Substitutions in a minibinder against the NFXL1 R3H domain

The target was the R3H domain of the NF-X1-type zinc finger protein NFXL1 from Arabidopsis thaliana.

Target sequence: PKWVLAVEERCKFLVLGKARGSTSALKVHIFCPMQKDKRDTVRLIAERWKLGVSNAGWEPKRFTVVHVTA

Starting binder sequence: MSFEEIVRSVDKFLKAEGKSPRIRRRVRRALRRKRGSRIYRRIARALARAAREYDRVLAVASLEDSERRALGLLSRIKAAERRLMNLIFELIN

Folding the sequences together gives this model.
């Protein structure tokens, strides 16, 4: 699905920025609020890229944060 | 926020934090018993603060350079959530 590809590309972008070590590189991305099944999909993708993931907020505005780990 | 909105939002917060239905019911009952008390008012303020921090982050997330700014905002969210959870724990103990 198109939205899954967008999530993959964002995770890839974060990983590439970490590898380059740029001070301007993105360290975190905030996904807009989404349903739990989609948030779970984002978690699985982020974990595959070895990124940190957490959720914040409560329904209906619960959202996922993906970040570069040390 | 109305009393019922506060009770509902605290319950949603606890559900999001993975708390059992038993703990969530205990908190709901305690909120009703302590309606208007100092601890209730502190919980209401901490809940409102957490909600404002979420809205601030989400508003910034729509901006092009939001990710650099978001790191500090994420730490504020964690602090607000910890404060809220500590007050809820105080409420039921």
């Amino acid at each position: 699905p198109k939205w899954v590809l967008a999530v993959e590309e964002r995770c890839k972008f974060l990983v590439l920025g970490k590898a380059r070590g740029s001070t301007s590189a993105l360290k975190v991305h905030i996904f807009c609020p989404m349903q739990k099944d989609k948030r779970d999909t984002v978690r699985l993708i982020a974990e595959r890229w070895k990124l940190g993931v957490s959720n914040a907020g409560w329904e209906p505005k619960r959202f996922t944060v993906v970040h570069v780990t040390a | 926020m109305s009393f019922e909105e506060i009770v509902r939002s605290v319950d949603k917060f606890l559900k999001a934090e993975g708390k059992s239905p038993r703990i969530r019911r205990r908190v709901r009952r305690a909120l009703r018993r302590k309606r208007g008390s100092r601890i209730y008012r502190r919980i209401a303020r901490a809940l409102a603060r957490a909600a404002r921090e979420y809205d601030r982050v989400l508003a910034v997330a729509s901006l092009e350079d939001s990710e650099r700014r978001a790191l500090g905002l994420l730490s504020r969210i964690k602090a607000a959530e910890r404060r809220l959870m500590n007050l809820i724990f105080e409420l039921i103990n």

All structures and outcomes described here came from computation, and none was measured by experiment.

Trial 1 made the substitution I77F in helix 4 of the binder, where the isoleucine only grazed target A56 and F63. Carrying I77F, the binder was predicted to bind about as well as the starting design, which remained the parent sequence, the best so far and the basis for the next trial. The phenylalanine lay against target G57, W58 and F63, but binder L47, A61 and E67 each lost an interaction, which may have offset the fuller packing.

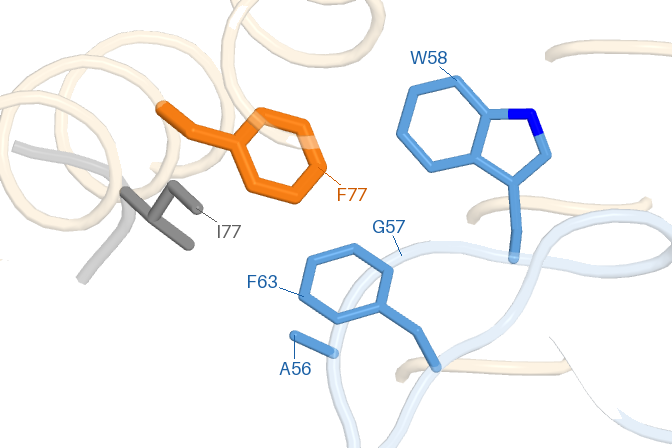
I77F is shown with target A56, G57, W58 and F63, with the old side chain in gray, the new one in orange and the target residues in blue. Only one of the repeated predictions is pictured each time, with dashes for its possible hydrogen bonds; only those that persist from model to model count as bonds in the text.

Trial 2 combined I77F with Y54R in helix 3, where the tyrosine had rested on target A56, G57, W58 and F63. The predicted outcome for engagement of the target was a large improvement, and the pair entered the parent sequence. F77 again covered target G57, W58 and F63, while R54 and binder L58 met target K61. Since I77F alone had made little difference, the gain appeared to need Y54R, either by itself or together with F77. The contacts did not explain it well, because R54 put a positive charge beside a lysine. Possibly removing the tyrosine let F77 settle better on the patch they had shared.

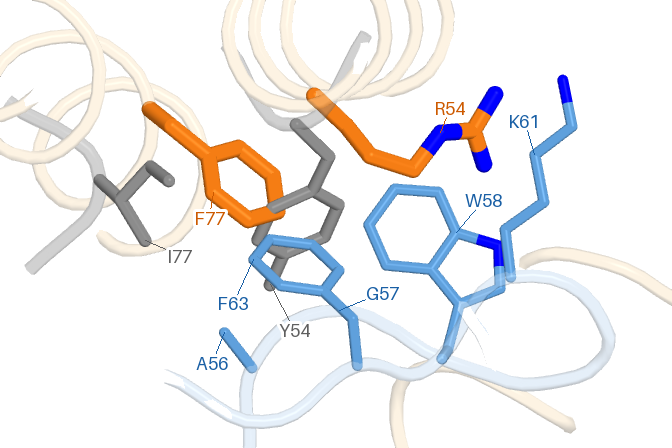
Y54R and I77F are shown with target A56, G57, W58, K61 and F63.

Trial 3 introduced K12S in helix 1, replacing a lysine that touched target W58 and E59. Predicted binding by the K12S variant resembled that of the parent sequence, which was kept. The serine still reached W58 but not E59, suggesting that a long, positive side chain near that glutamate contributed little.

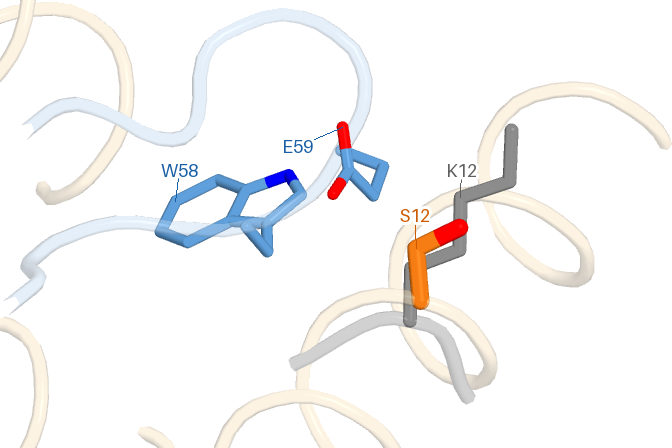
K12S is shown beside target W58 and E59.

Trial 4 paired A70W with L71D in helix 4. The alanine had brushed target V28 and I30, and the leucine had leaned on V28. Computed against the parent sequence, the outcome was flat for binding, and neither substitution was retained. W70 packed against target I30, whereas D71 hardly reached V28. A hydrophobic contact gained may have balanced one lost, although the two effects were not separated.

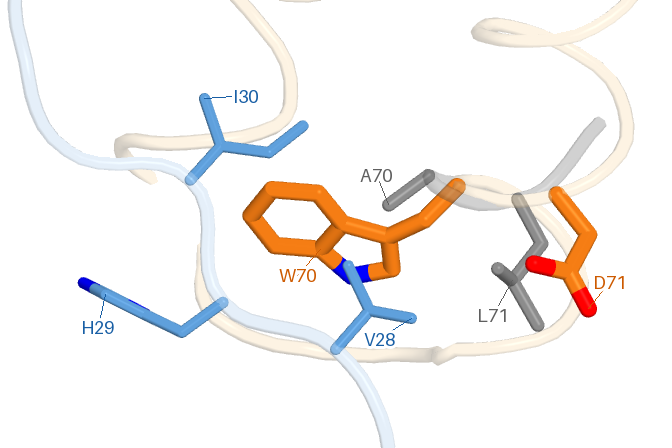
A70W and L71D are shown with target V28, H29 and I30.

Trial 5 made D55Q in helix 3, where the aspartate formed a salt bridge with target K61. With D55Q, the modelled hold of the binder on the target was essentially unchanged, and D55 stayed. The glutamine made only slight contact with K61, but binder R54 left its unfavorable position near that lysine, met target W58 and F63, and hydrogen bonded to the W58 backbone. This rearrangement may have paid for the missing salt bridge.

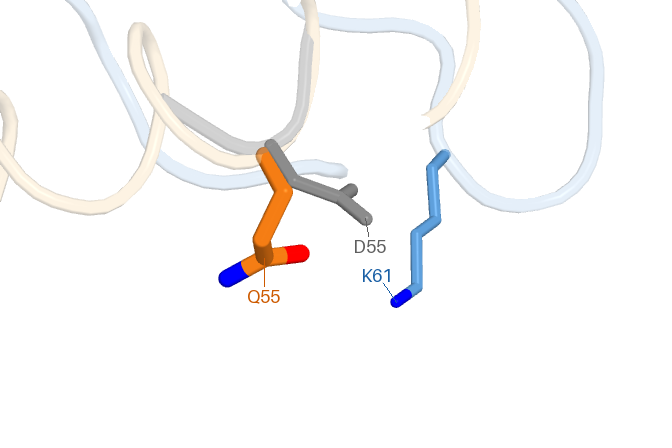
D55Q is shown next to target K61.

Trial 6 placed D65Y in the binder loop between helices 3 and 4, where the aspartate skimmed target L26. With D65Y, computed binding came out about equal to that of the parent sequence, which stood. The tyrosine made a hydrogen bond to the backbone of target V28, while binder L71 lost contact with that valine, plausibly an even exchange.

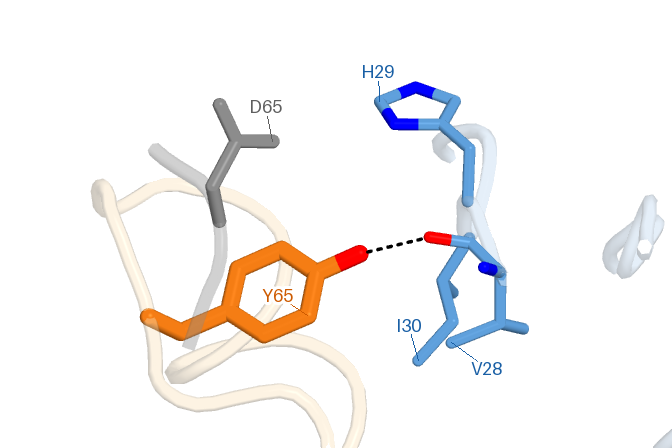
D65Y is shown with target V28, H29 and I30, with the old binder laid onto the new pose.

Trial 7 joined L58M in helix 3 to E67W in helix 4. The leucine had touched target P33, K61 and F63, and the glutamate had run along target L26, K27 and V28, hydrogen bonding to the K27 backbone. Carrying both, the binder was expected to be much like the parent sequence in affinity, and the pair was dropped. M58 kept P33 and F63, while W67 kept the glutamate's neighbors and bonded to the backbone of target A25 instead. The new side chains seemed to do much the same work as the old.

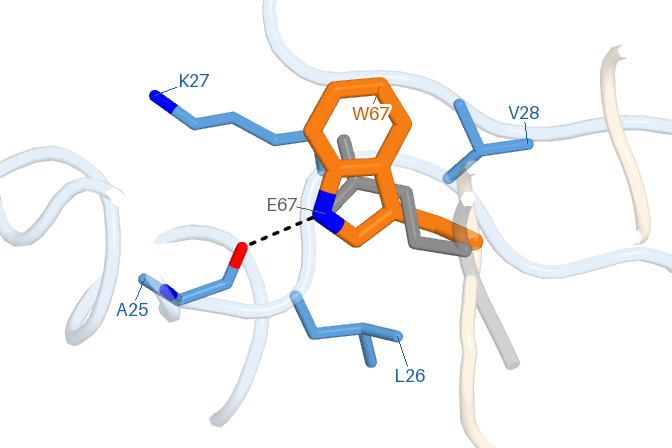
E67W is shown with target A25, L26, K27 and V28.

Trial 8 made D65E, lengthening the loop aspartate that lay at the edge of target L26. The predicted outcome for engagement of the target was no real change, so the parent sequence remained. The glutamate scarcely touched L26 either. Nearby, binder E67 gained a salt bridge with target K27 but lost its bond to the K27 backbone, so contacts were apparently reshuffled without net benefit.

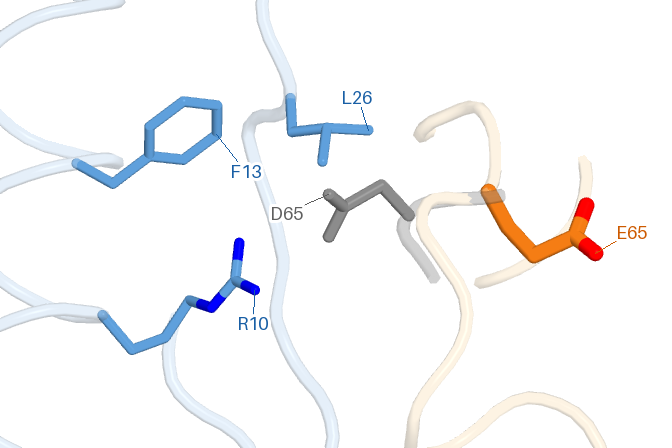
D65E is shown with target R10, F13 and L26.

Trial 9 introduced L74Y in helix 4, where the leucine sat on the hydrophobic strand residues I30, F63 and V65 of the target. Modelled binding by the L74Y variant was close to that of the parent sequence, and the leucine was kept. The tyrosine held on to F63 and V65 and exchanged I30 for target A56. This surface seemed able to accommodate a larger ring without rewarding it.

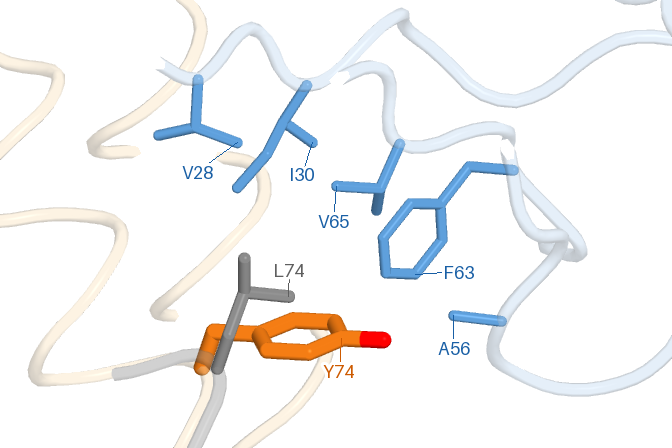
L74Y is shown with target V28, I30, A56, F63 and V65.

Trial 10 combined S9V in helix 1 with A61V in the loop. The serine had been just within reach of target W58, and the alanine had rested on target I30. In the computed comparison with the parent sequence, binding was level, and neither valine was carried forward. V9 packed against W58 and V61 added target C32, but binder K12 and E67 lost interactions, perhaps cancelling the extra hydrophobic contact.

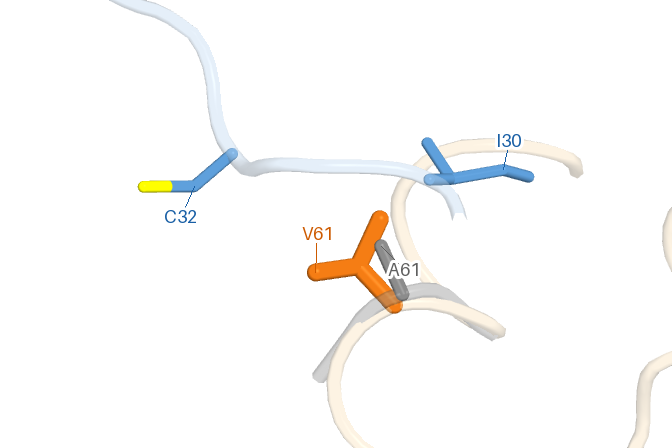
A61V is shown beside target I30 and C32.

Trial 11 made S9M at the same serine on the fringe of target W58. With S9M, the predicted hold on the target stayed about the same, and the serine remained. The methionine reached the tryptophan, as valine had. Taken together, these variants suggested that more packing on W58 from this position added little.

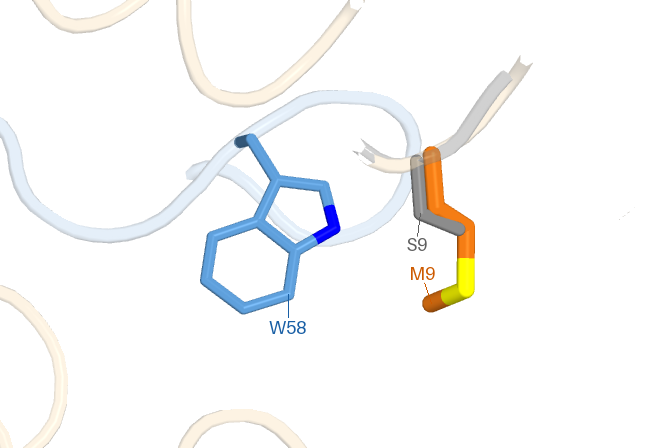
S9M is shown next to target W58.

Trial 12 paired K12F with F77R. The lysine had contacted target W58 and E59, and the phenylalanine had covered target G57, W58 and F63. With this pair, predicted binding came out far weaker than for the parent sequence, and the variant was discarded. The binder could not be placed reliably on the target, so no new contacts could be assigned. Putting a charge on an aromatic patch was a plausible cause, since arginine is costly to strip of water, but K12F could also have contributed.

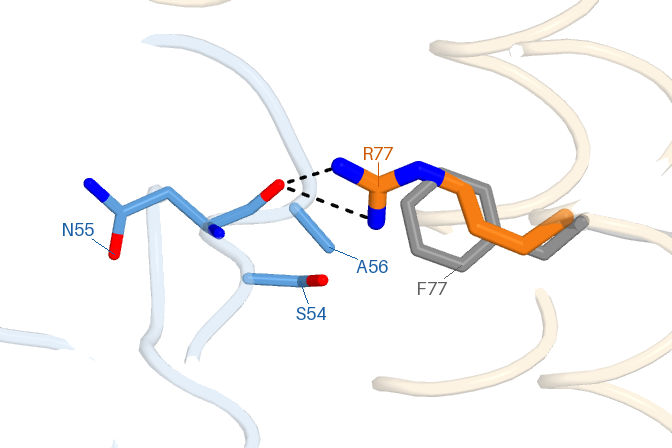
F77R is shown with target S54, N55 and A56, with the old binder laid onto the new pose.

Trial 13 introduced L71H, replacing the helix 4 leucine that lay against target V28. Carrying L71H, the binder was predicted to bind much as the parent sequence did, and L71 stayed. The histidine found no lasting partner, while binder L63 came onto target V28, H29 and I30. The loop may have compensated, and as with L71D, this leucine's contact appeared dispensable.

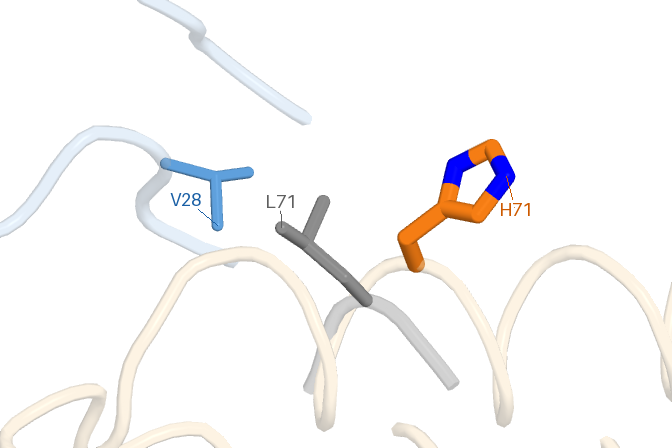
L71H is shown beside target V28.

Trial 14 made A16Y in helix 1 and K78N in helix 4. The alanine had nestled against target W58 and R62, whereas the lysine had no consistent contact with the target. The computed outcome for engagement was a large loss, and the parent sequence was kept. Y16 retained both neighbors and added a hydrogen bond to target E59, while N78 stayed out of the interface, so the contacts did not account for the loss. The tyrosine may have been too bulky, or asparagine, a poor helix former, may have unsettled helix 4.

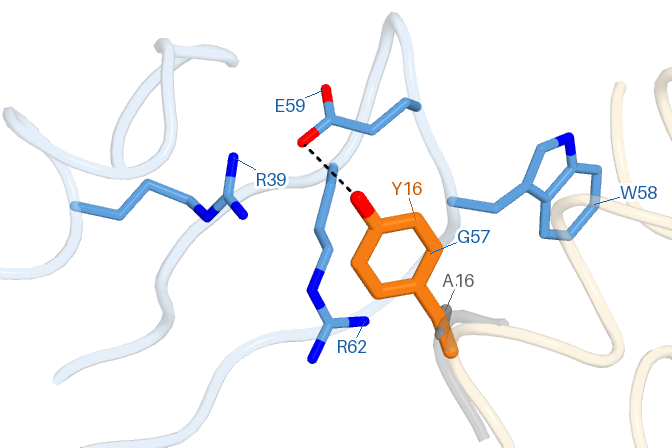
A16Y is shown with target R39, G57, W58, E59 and R62.

Trial 15 combined E67F with F77Y. The glutamate had touched target L26, K27 and V28 and bonded to the K27 backbone, and the phenylalanine had lain on target G57, W58 and F63. Predicted binding by this variant trailed that of the parent sequence, and it was set aside. F67 kept K27 and V28 but lacked the hydrogen bond. Y77 bonded to the G57 backbone but lost F63. Its hydroxyl may have drawn the ring away from useful aromatic packing, though neither substitution was tested alone.

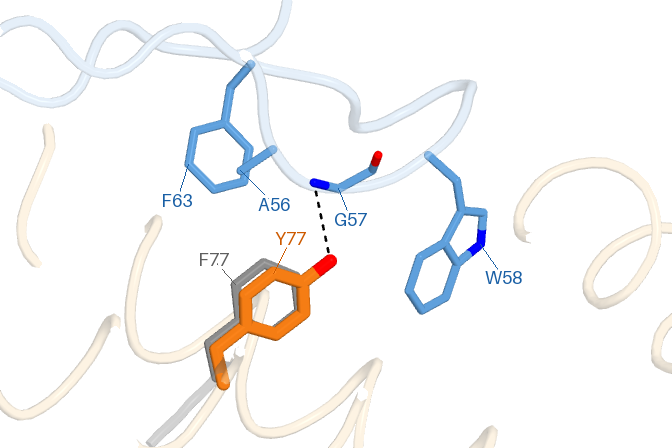
F77Y is shown with target A56, G57, W58 and F63.

Trial 16 made S62G in the binder loop, at a serine with no stable target contact. With S62G, the modelled hold on the target tightened slightly, and the glycine joined the parent sequence. The backbone of G62 formed a hydrogen bond with the backbone of target I30, and binder A61 gained contact with target C32. Glycine allows backbone angles that other residues resist, which probably let the loop pair with the target strand.

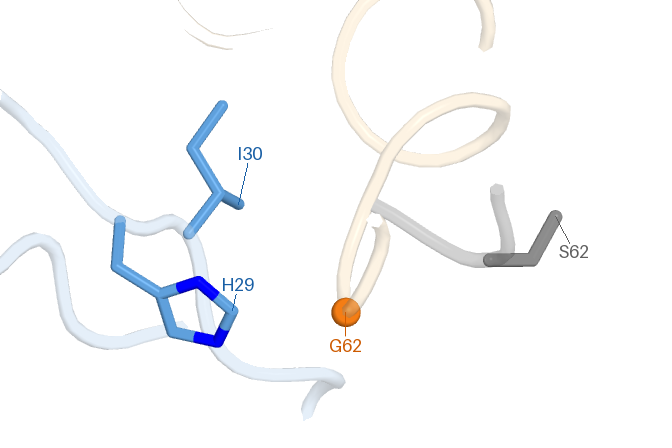
S62G is shown with target H29 and I30, with the old binder laid onto the new pose.

Trial 17 removed two negative charges with E64Q in the loop and E81N in helix 4. E64 had formed a salt bridge with target R10, and E81 had lain against target W58. With both substitutions, computed binding came out about equal to that of the parent sequence, and the glutamates stayed. Q64 touched target R10 and L26 without the charge pairing, and N81 only grazed W58. The salt bridge may have been worth little, as is common for charges exposed to water.

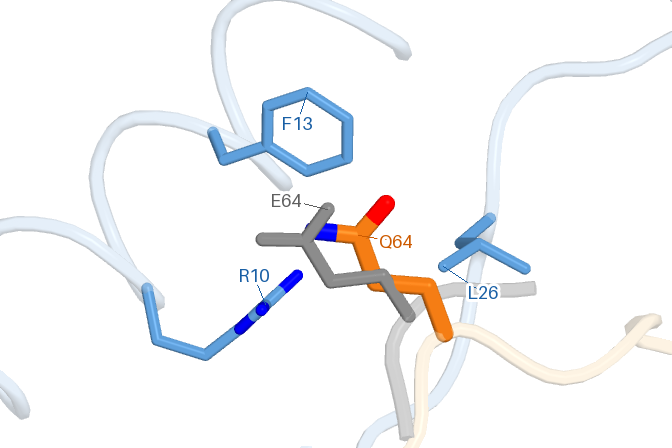
E64Q is shown with target R10, F13 and L26.

Trial 18 introduced D65V at the loop aspartate, which in this parent sequence had no persistent contact with the target. Carrying D65V, the design was predicted to be a stronger binder than the parent sequence, and the valine was retained. It only brushed target L26 and V28, but binder E64 now packed against L26 and binder A70 against V28. Tyrosine and glutamate had not helped here, so a compact nonpolar residue may have suited this hydrophobic edge best. Those trials preceded S62G, however, and the altered loop may also have mattered.

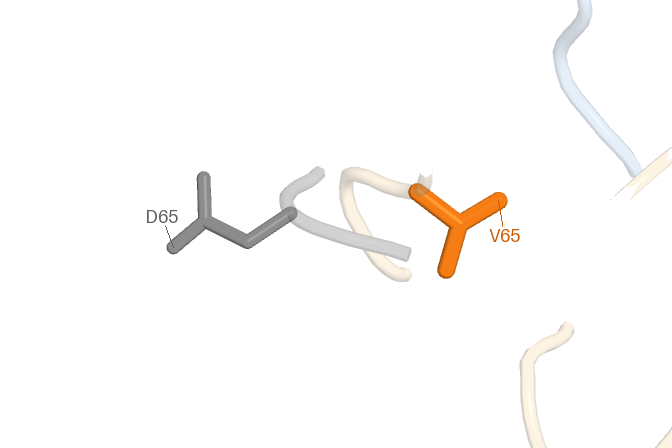
D65V is shown alone, with no target residue close enough to be drawn.

The best design overall carried Y54R, S62G, D65V and I77F. It was predicted to bind far better than the starting design, and its interface was modelled with confidence.

Final binder sequence: MSFEEIVRSVDKFLKAEGKSPRIRRRVRRALRRKRGSRIYRRIARALARAARERDRVLAVAGLEVSERRALGLLSRFKAAERRLMNLIFELIN

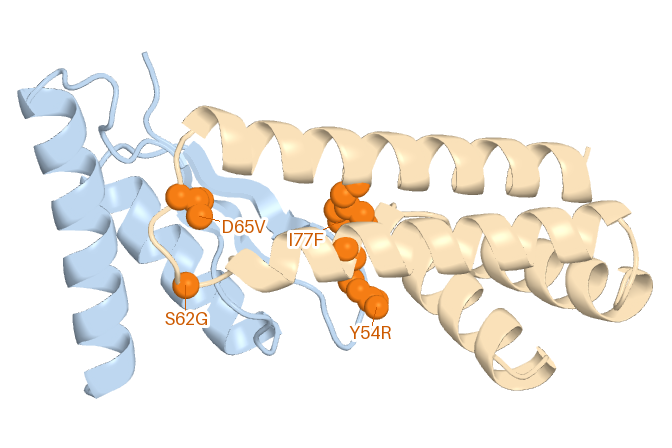
The whole final complex is shown with the target in pale blue, the binder in pale orange and the side chains that differ from the start as orange spheres.

For this target, the predictions favored a binder that surrounded target W58 and covered the neighboring hydrophobic strands. Binder K12, F13, A16, L47, A50, F77 and E81 gathered around the tryptophan, while the nonpolar binder residues V57, L58 and L74 together covered target I30, P33, F63 and V65. The largest predicted gain came with arginine at binder position 54, beside target K61, in the company of phenylalanine at 77. In the binder loop, the predictions favored glycine at 62, allowing a backbone hydrogen bond to target I30, together with valine at 65 near target L26 and V28.

Binder positions 9 and 71 were tolerant, the salt bridges from binder D55 and E64 appeared replaceable, and larger side chains did not raise predicted affinity merely by adding contact. The combinations to avoid were K12F with F77R, A16Y with K78N and, less severely, E67F with F77Y. Since the members of those pairs were never separated, the cautious reading of the predictions was to keep a nonpolar side chain at binder position 77, a small one at 16 and a good helix former at 78.